# Fitting a minibinder to a Pantoea PIN domain nuclease

One asparagine on this PIN domain nuclease from Pantoea touches both helices of the starting 65-residue minibinder. Around it, the target offers nonpolar side chains and exposed backbone.

Target sequence: MTSPVRTRNIFNRYLLDTHYLIWACADSKRLPQACFDLIVDPLNELYFSAASIHEIAIKFALGKPHFTVDPEEILRGLLANGYNELPISSHHTVSLKRLPRDMHGDPFDRLIVAQANMEALTLITDDEKIIRYCSDYIPIKTF

Starting binder: NKEIEIKIIILKEKLRQLKIFIQQSEKNYGFDFPGIYVIAKYKKKKIEKFLKKLEEILKKIKKKE

Predicted structure:
């Protein structure tokens, strides 16, 4: 604990979980107002994971009624809106071994948490399991 | 100062890309677009407002020199 505090821009870097990303892409009216304000703020750096794109593509292929937008168009829109993509690397996958022991279940969520840790991002999520078991592992922003 | 000028350049490029996305979205579908389009329009307005403020600040700094 020795570094001067001059890295405030790093703490404005957010990774959206798949749930919030779907809302931002498909139904922005469902976003809490504070989340909407965070997303539209040009000073914030927004990230999305390839794991989330994978999950969205699955939902589109299954014909989910609340999700009618082509994943290719979603990806184009996210990039045009200044979101930064996190590809999934082997280092991200190896880091799964370091997740908190009780963080089981959804493989997409586990990858996203691992990426938030490795890339030093604040995860935007309201998932109770992630909040309960990962709050000491990564910074979490809830609404 | 130089930091403000760099921010202006970055924000102008972001704004240019947003305008292209908005224009393409409106031509491709001709009706309401999903949440990403709504967010893009709000983000565009936020960037335009912020750029105006930064340009005013830069003008004041240059005149005091």
């Amino acid at each position: 604990m020795t570094s001067p505090v001059r890295t405030r821009n790093i703490f404005n870097r957010y990774l959206l979980d798949t749930h919030y990303l779907i809302w931002a892409c498909a139904d922005s009216k469902r976003l809490p107002q504070a989340c909407f304000d965070l997303i539209v703020d040009p000073l914030n750096e927004l990230y999305f994971s390839a794991a989330s794109i994978h999950e969205i593509a699955i939902k589109f292929a299954l014909g989910k009624p609340h999700f009618t937008v082509d994943p290719e168009e979603i990806l184009r829109g996210l990039l045009a809106n200044g979101y930064n993509e996190l590809p999934i690397s082997s280092h991200h996958t190896v880091s799964l071994k370091r997740l908190p022991r009780d963080m089981h279940g959804d493989p997409f969520d586990r990858l996203i948490v691992a990426q938030a840790n490795m890339e030093a991002l604040t995860l935007i999520t309201d998932d109770e399991k992630i909040i309960r078991y990962c709050s000491d592992y990564i910074p979490i922003k809830t609404f | 100062n130089k930091e403000i000028e760099i921010k202006i350049i970055i924000l102008k490029e972001k704004l240019r890309q947003l305008k292209i996305f908005i224009q393409q979205s409106e031509k491709n579908y001709g009706f309401d677009f999903p949440g990403i389009y709504v967010i893009a329009k709000y983000k565009k307005k936020k960037i335009e407002k912020f750029l105006k403020k930064l340009e005013e600040i830069l003008k004041k700094i240059k005149k005091k020199e």

All structures and outcomes here are computed, with nothing measured in a lab. Each round is compared with the reference, the best design so far, and its substitutions carry forward only if it becomes the new reference.

## The centre of the second helix

Q: What do phenylalanine 21 to leucine and isoleucine 39 to methionine do to binding?

A: They impair predicted binding. The binder's smaller Leu21 loses target Arg76 and Gly77 while gaining Asn81, and its Met39 trades target Ser28 for Leu31 and Val40. Either change could be responsible.

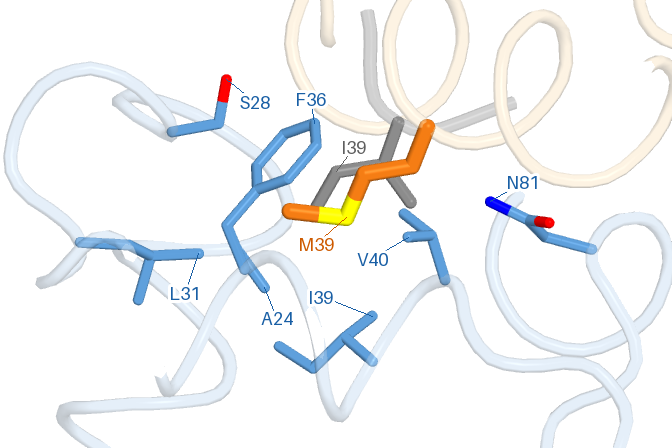
Isoleucine 39 to methionine, with the old side chain gray, the new one orange, and target residues including Ala24, Phe36 and Val40 blue. These views use one predicted model apiece and draw its polar contacts as dashes; only those that persist from model to model count as bonds in the text.

Q: Are lysine 14 to arginine, phenylalanine 31 to tyrosine and isoleucine 39 to glutamine predicted to strengthen or weaken binding?

A: To strengthen it, making this the reference. Binder Gln39 hydrogen-bonds to target Tyr83 and the Ala24 backbone, which isoleucine's side chain cannot do. The other two new residues make little contact, so glutamine is the likeliest contributor, although binder Asp32 also gains a salt bridge to target Arg76.

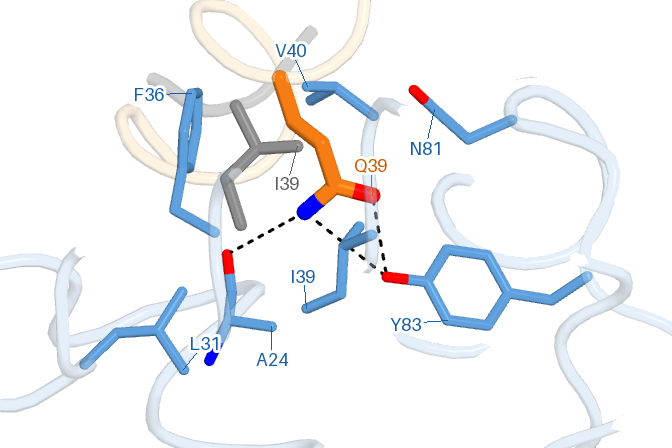
Isoleucine 39 to glutamine, near target Ala24, Ile39 and Tyr83.

Q: What's the verdict on glutamate 3 to serine, lysine 7 to alanine and isoleucine 36 to valine?

A: Unfavourable, with weaker predicted binding. Binder Ala7 cannot reach target Phe11, and binder Val36 replaces packing against target Asn81 with a backbone hydrogen bond. Position 3 has little contact to lose, so the other two truncations probably matter more.

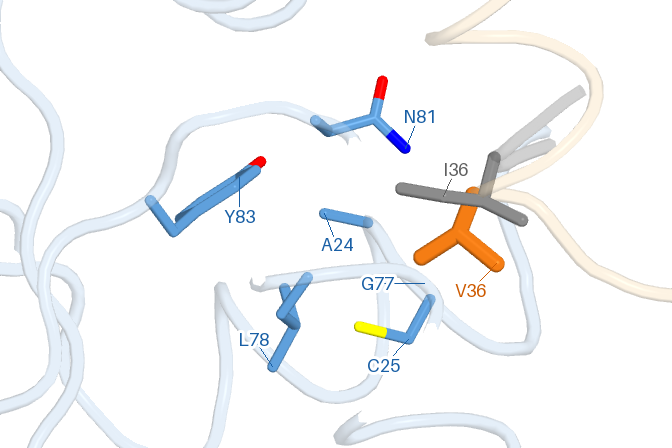
Isoleucine 36 to valine, near target Cys25, Gly77 and Asn81.

Q: Would arginine 14 to lysine and lysine 43 to glutamate leave the design binding any differently?

A: Yes, far more weakly in the prediction, with no reliable placement. In the reference, binder Lys43 lies against target Ile39 and Val40 and hydrogen-bonds to the Asn81 backbone. Glutamate cannot donate that bond, and it is the main suspect because the starting binder tolerates Lys14.

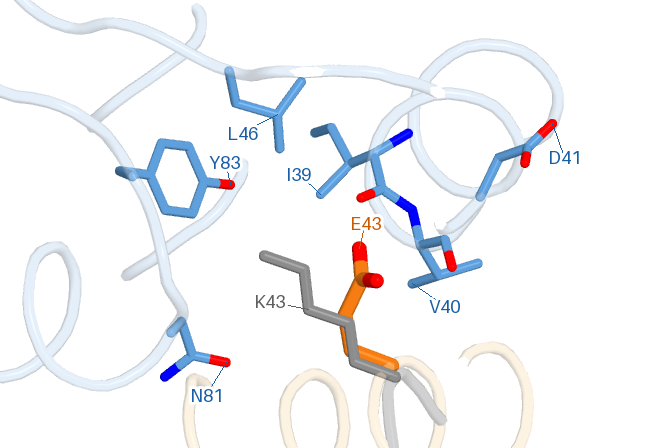
Lysine 43 to glutamate, overlaid on the reference pose near target Val40 and Asn81.

## The start of the second helix and its surroundings

Q: Following leucine 11 to tyrosine and glycine 35 to alanine, how does the binder compare?

A: It is predicted to bind better and becomes the reference. Both old residues only graze the target. Now binder Tyr11 hydrogen-bonds to the backbone of target Pro42, while binder Ala35 nestles against target Cys25, Ala26 and Ser28, with a backbone bond to Cys25. Alanine may also steady the helix. The gain comes despite losing the salt bridge to target Arg76.

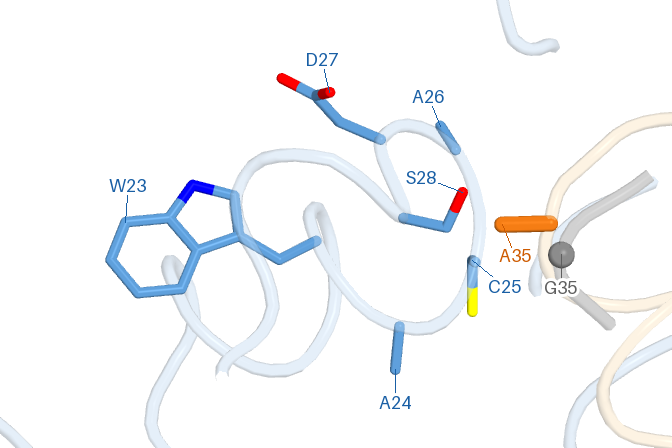
Glycine 35 to alanine, near target Cys25, Ala26 and Ser28.

Q: What is the effect of isoleucine 36 to phenylalanine and lysine 46 to arginine?

A: Modelled binding is impaired. Binder Phe36 reaches target Ile74 and Leu78 but loses the backbone bond to Cys25, and binder Phe21 leaves target Arg76 and Gly77. Position 46 still touches target Pro42, suggesting that the bulky ring causes the disturbance.

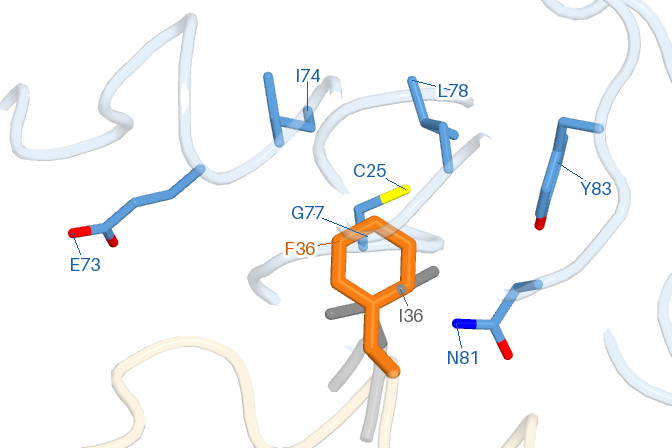
Isoleucine 36 to phenylalanine, near target Cys25, Ile74 and Leu78.

Q: Is a variant with tyrosine 11 to leucine and isoleucine 36 to phenylalanine expected to bind more strongly or more weakly?

A: Neither; predicted binding stays about the same. Bonds to the target's Pro42 and Cys25 backbones disappear, but the binder shifts, and its first helix gains packing against target Ile10 and Phe11. That may offset the losses.

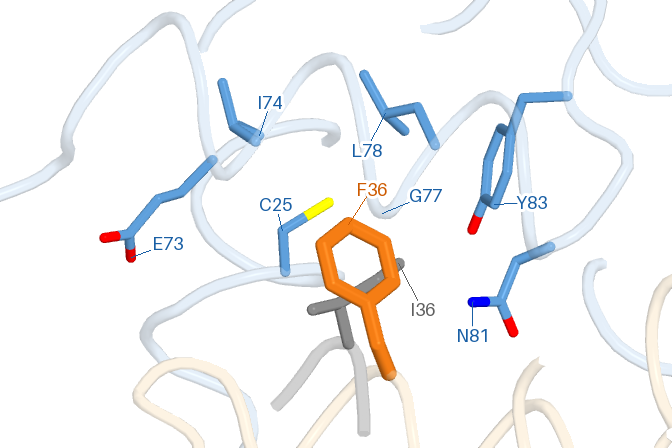
Isoleucine 36 to phenylalanine, near target Cys25, Gly77 and Asn81.

## Along the target's exposed backbone

Q: What's the verdict on tyrosine 11 to serine and glutamine 39 to leucine?

A: Very unfavourable: predicted binding is far weaker and the placement uncertain. Serine is probably too short to reach target Pro42, and leucine cannot reproduce glutamine's hydrogen bonds to target Ala24 and Tyr83. This round cannot separate the two effects.

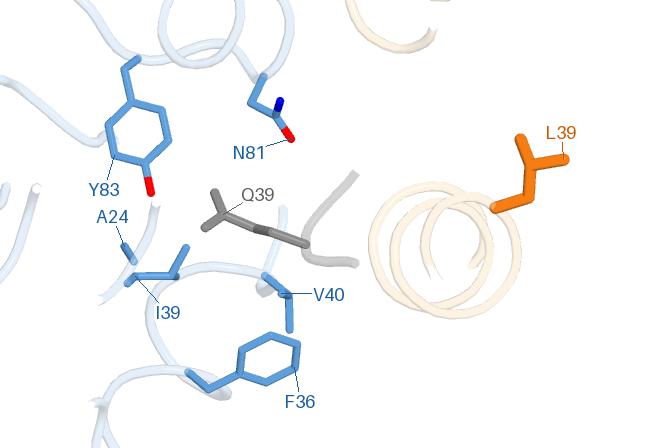
Glutamine 39 to leucine, overlaid on the reference pose near target Ala24 and Tyr83.

Q: Would arginine 14 to valine and lysine 43 to glutamate change binding?

A: Yes, it is predicted to be far weaker, without a dependable bound arrangement. Binder Glu43 now gives this result alongside two different residues at the peripheral position 14. That points to lysine's bond with the target's Asn81 backbone, or its charge, though neither is tested alone.

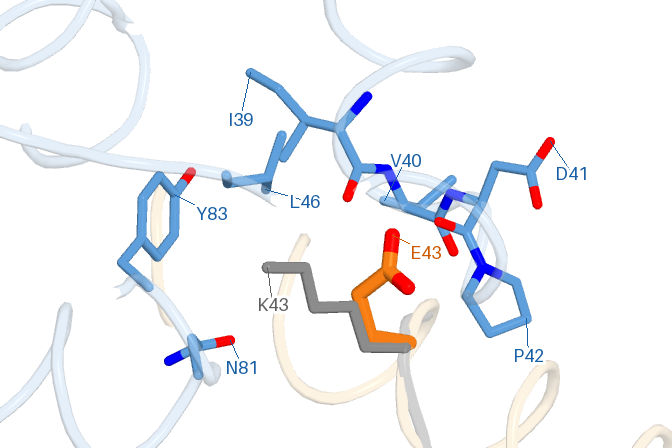
Lysine 43 to glutamate, overlaid on the reference pose near target Val40, Asp41 and Asn81.

Q: After glutamate 3 to leucine and lysine 46 to leucine, how does the binder compare?

A: It is expected to bind comparably. Position 3 stays off the interface. Binder Leu46 keeps target Pro42 and adds Val40, so leucine seems able to stand in for lysine's hydrocarbon stem.

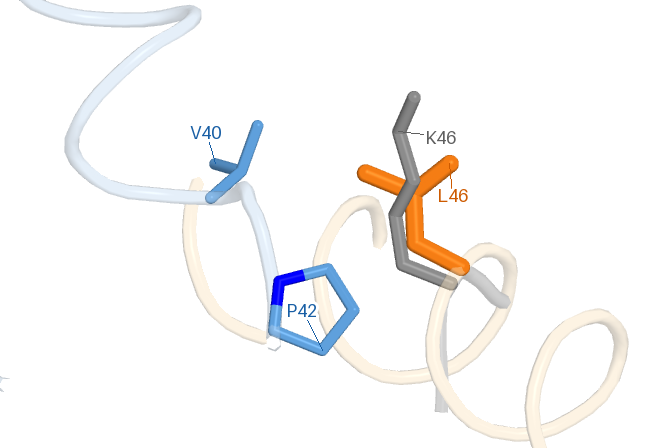
Lysine 46 to leucine, near target Val40 and Pro42.

Q: What do glutamate 3 to aspartate and leucine 18 to isoleucine do?

A: They leave predicted binding essentially unchanged. Both preserve side-chain chemistry: binder Asp3 has no lasting contact, and binder Ile18 rests against target Asn81 as leucine does.

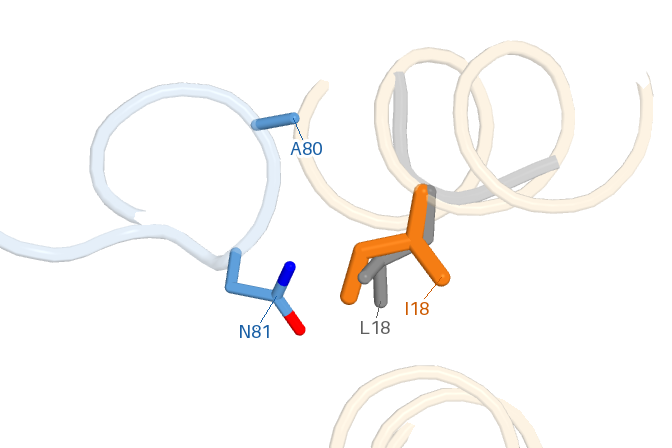
Leucine 18 to isoleucine, near target Ala80 and Asn81.

Q: Are isoleucine 10 to asparagine and alanine 35 to threonine predicted to strengthen or weaken binding?

A: To weaken it. Binder Thr35 gains hydrogen bonds to the target's Asp27 and Ser28 backbones but gives up the one to Cys25. Its branched side chain may fit less comfortably. Position 10 makes no lasting contact, though asparagine could destabilize its helix.

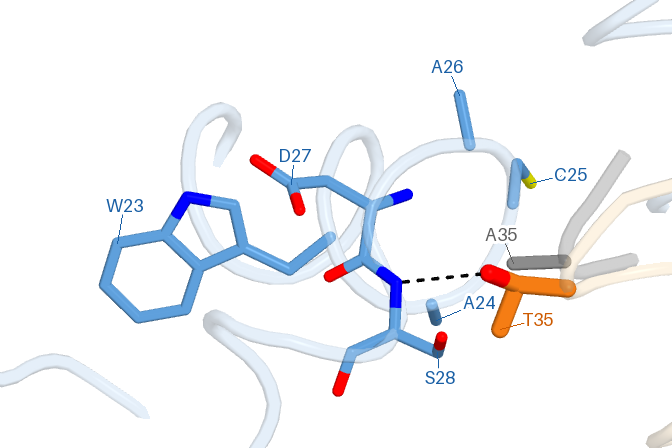
Alanine 35 to threonine, near target Cys25, Asp27 and Ser28.

## The flanks and the connecting loop

Q: What's the verdict on arginine 14 to tyrosine, proline 34 to isoleucine and isoleucine 47 to methionine?

A: Unfavourable: computed binding weakens. Binder Tyr14 gains a hydrogen bond to the target's Asn81 backbone, while binder Tyr11 loses its bond to target Pro42. Positions 34 and 47 hardly engage, and the contacts offer no clear explanation.

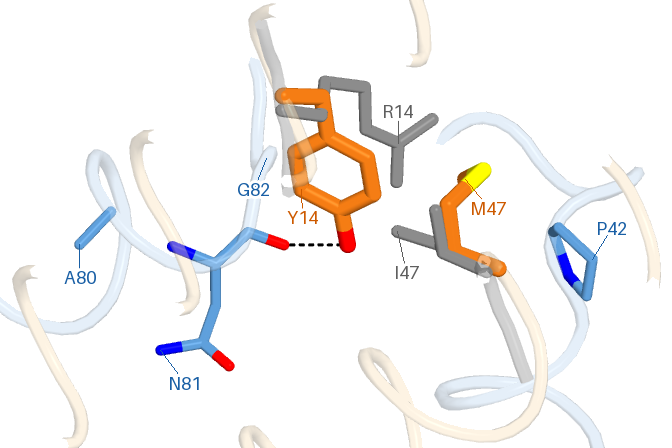
Arginine 14 to tyrosine and isoleucine 47 to methionine, with target Pro42, Asn81 and Gly82.

Q: Would tyrosine 29 to proline and isoleucine 47 to phenylalanine leave the design binding any differently?

A: Yes, more strongly in the prediction, and this becomes the reference. Binder Phe47 lies against target Pro42, which isoleucine only brushes. Binder Pro29 has no lasting contact but may shape the loop, where Tyr31 now leans on target Arg76 and binder Asp32 regains its salt bridge. Either substitution, or both, could help.

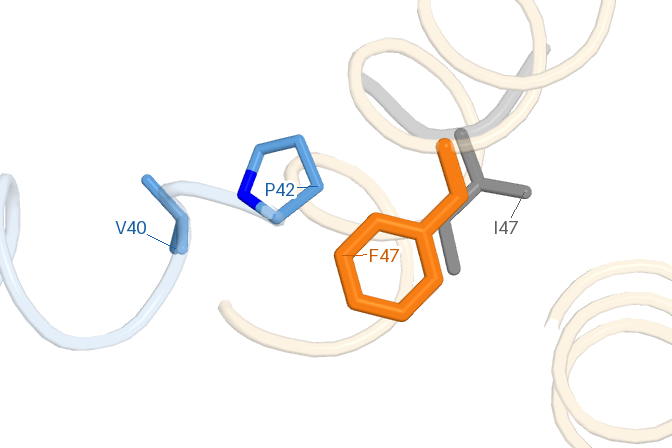
Isoleucine 47 to phenylalanine, near target Val40 and Pro42.

Q: Following tyrosine 11 to arginine, phenylalanine 33 to leucine and glutamine 39 to leucine, how does the binder compare?

A: It is predicted to bind far worse, with no trustworthy placement. This round removes the tyrosine bonded to target Pro42, the ring against target Val69 and Ile74, and the glutamine bridging target Ala24 and Tyr83. Binder Leu39 is again suspect, but its missing bonds cannot be the whole story, since the starting design docks with isoleucine there.

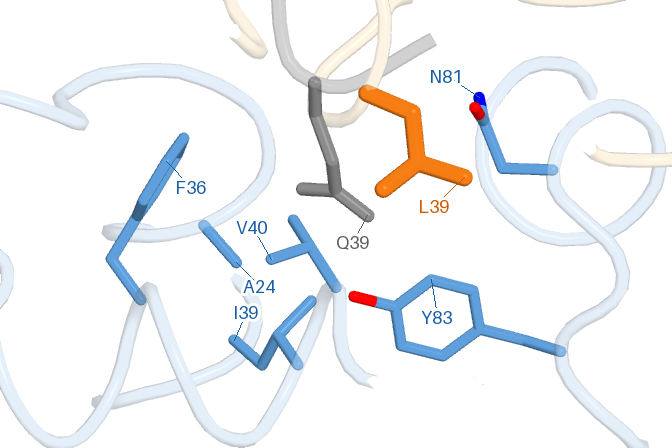
Glutamine 39 to leucine, near target Ala24, Phe36 and Tyr83.

Q: What do glutamine 17 to leucine and leucine 18 to aspartate do to binding?

A: They greatly impair it in the model. Position 17 stays marginal, while binder Asp18 loses leucine's packing against target Asn81, and binder Ala40 loses its backbone bond to the same residue. A short, charged side chain is probably costly to shield from water here.

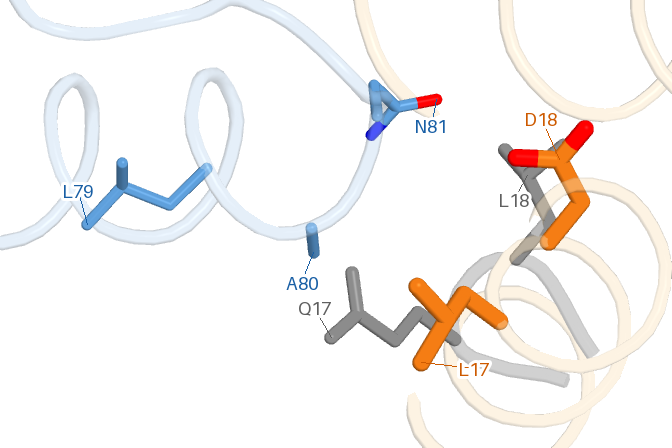
Leucine 18 to aspartate and glutamine 17 to leucine, near target Leu79, Ala80 and Asn81.

Q: Are phenylalanine 33 to histidine and lysine 46 to phenylalanine predicted to strengthen or weaken binding?

A: To weaken it. Binder His33 forms hydrogen bonds with target Ala26 and Glu73 but loses packing against Val69, Glu73 and Ile74. Position 46 keeps target Val40, so the loop's lost nonpolar contact is the likelier cause.

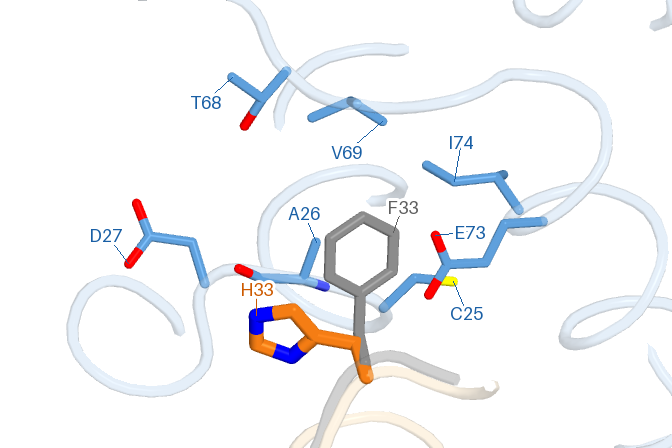
Phenylalanine 33 to histidine, near target Ala26, Val69, Glu73 and Ile74.

Q: What's the verdict on arginine 14 to leucine and tyrosine 42 to proline?

A: Unfavourable, with weaker predicted binding. Binder Leu14 settles against target Gly82, but the new proline scarcely reaches target Phe36 and Val40, which tyrosine covers. It may also distort the helix, consistent with binder Gln39 losing its bond to target Ala24.

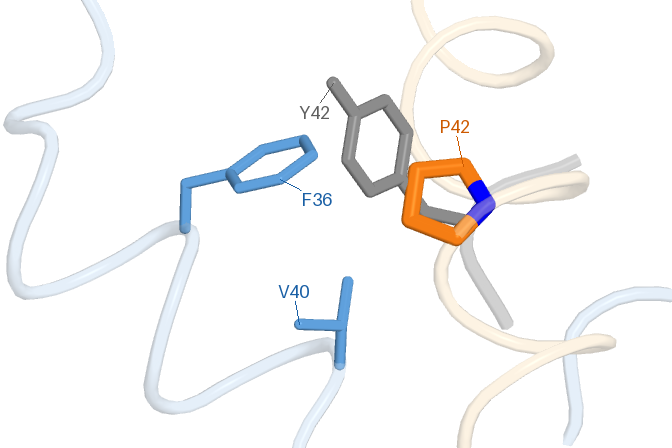
Tyrosine 42 to proline, near target Phe36 and Val40.

## The whole interface

The best design comes from round 14 and is predicted to bind far better than the start. Its new residues are Tyr11, Arg14, Pro29, Tyr31, Ala35, Gln39 and Phe47.

Final binder: NKEIEIKIIIYKERLRQLKIFIQQSEKNPGYDFPAIYVQAKYKKKKFEKFLKKLEEILKKIKKKE

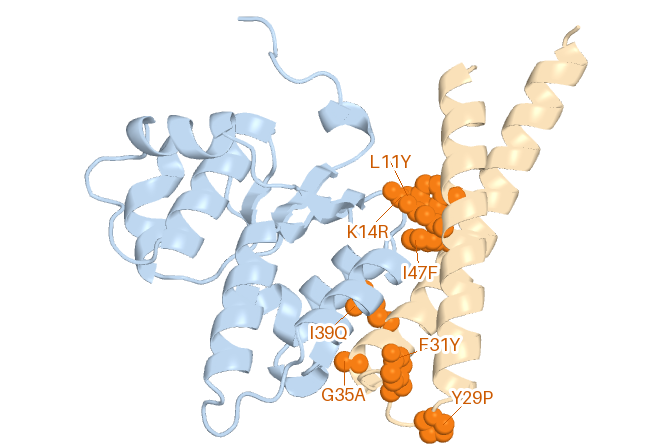
The final complex, with the target pale blue, the binder pale orange and side chains that differ from the start as orange spheres.

The predictions favour a binder that hydrogen-bonds to this target's exposed backbone and covers the nonpolar surface nearby. Because substitutions come in groups, each preference is an inference. At the centre, they favour a small Ala35 and an aliphatic Ile36 against target Cys25, a glutamine at 39 bridging target Ala24 and Tyr83, and a lysine at 43 reaching the target's Asn81 backbone. Binder position 18 suits leucine or isoleucine.

Around that centre, they favour aromatic rings on the binder: position 21 over target Gly77 and Ala80, 33 against Val69 and Ile74, 42 on Phe36 and Val40, and 11 and 47 beside Pro42. Binder positions 3 and 46 look more forgiving.

The choices most clearly disfavoured in the binder are Asp18, Glu43 and Leu39, followed by proline within the second helix and smaller replacements for the rings at 21 and 33. An added contact often brings no predicted gain when it displaces an existing one.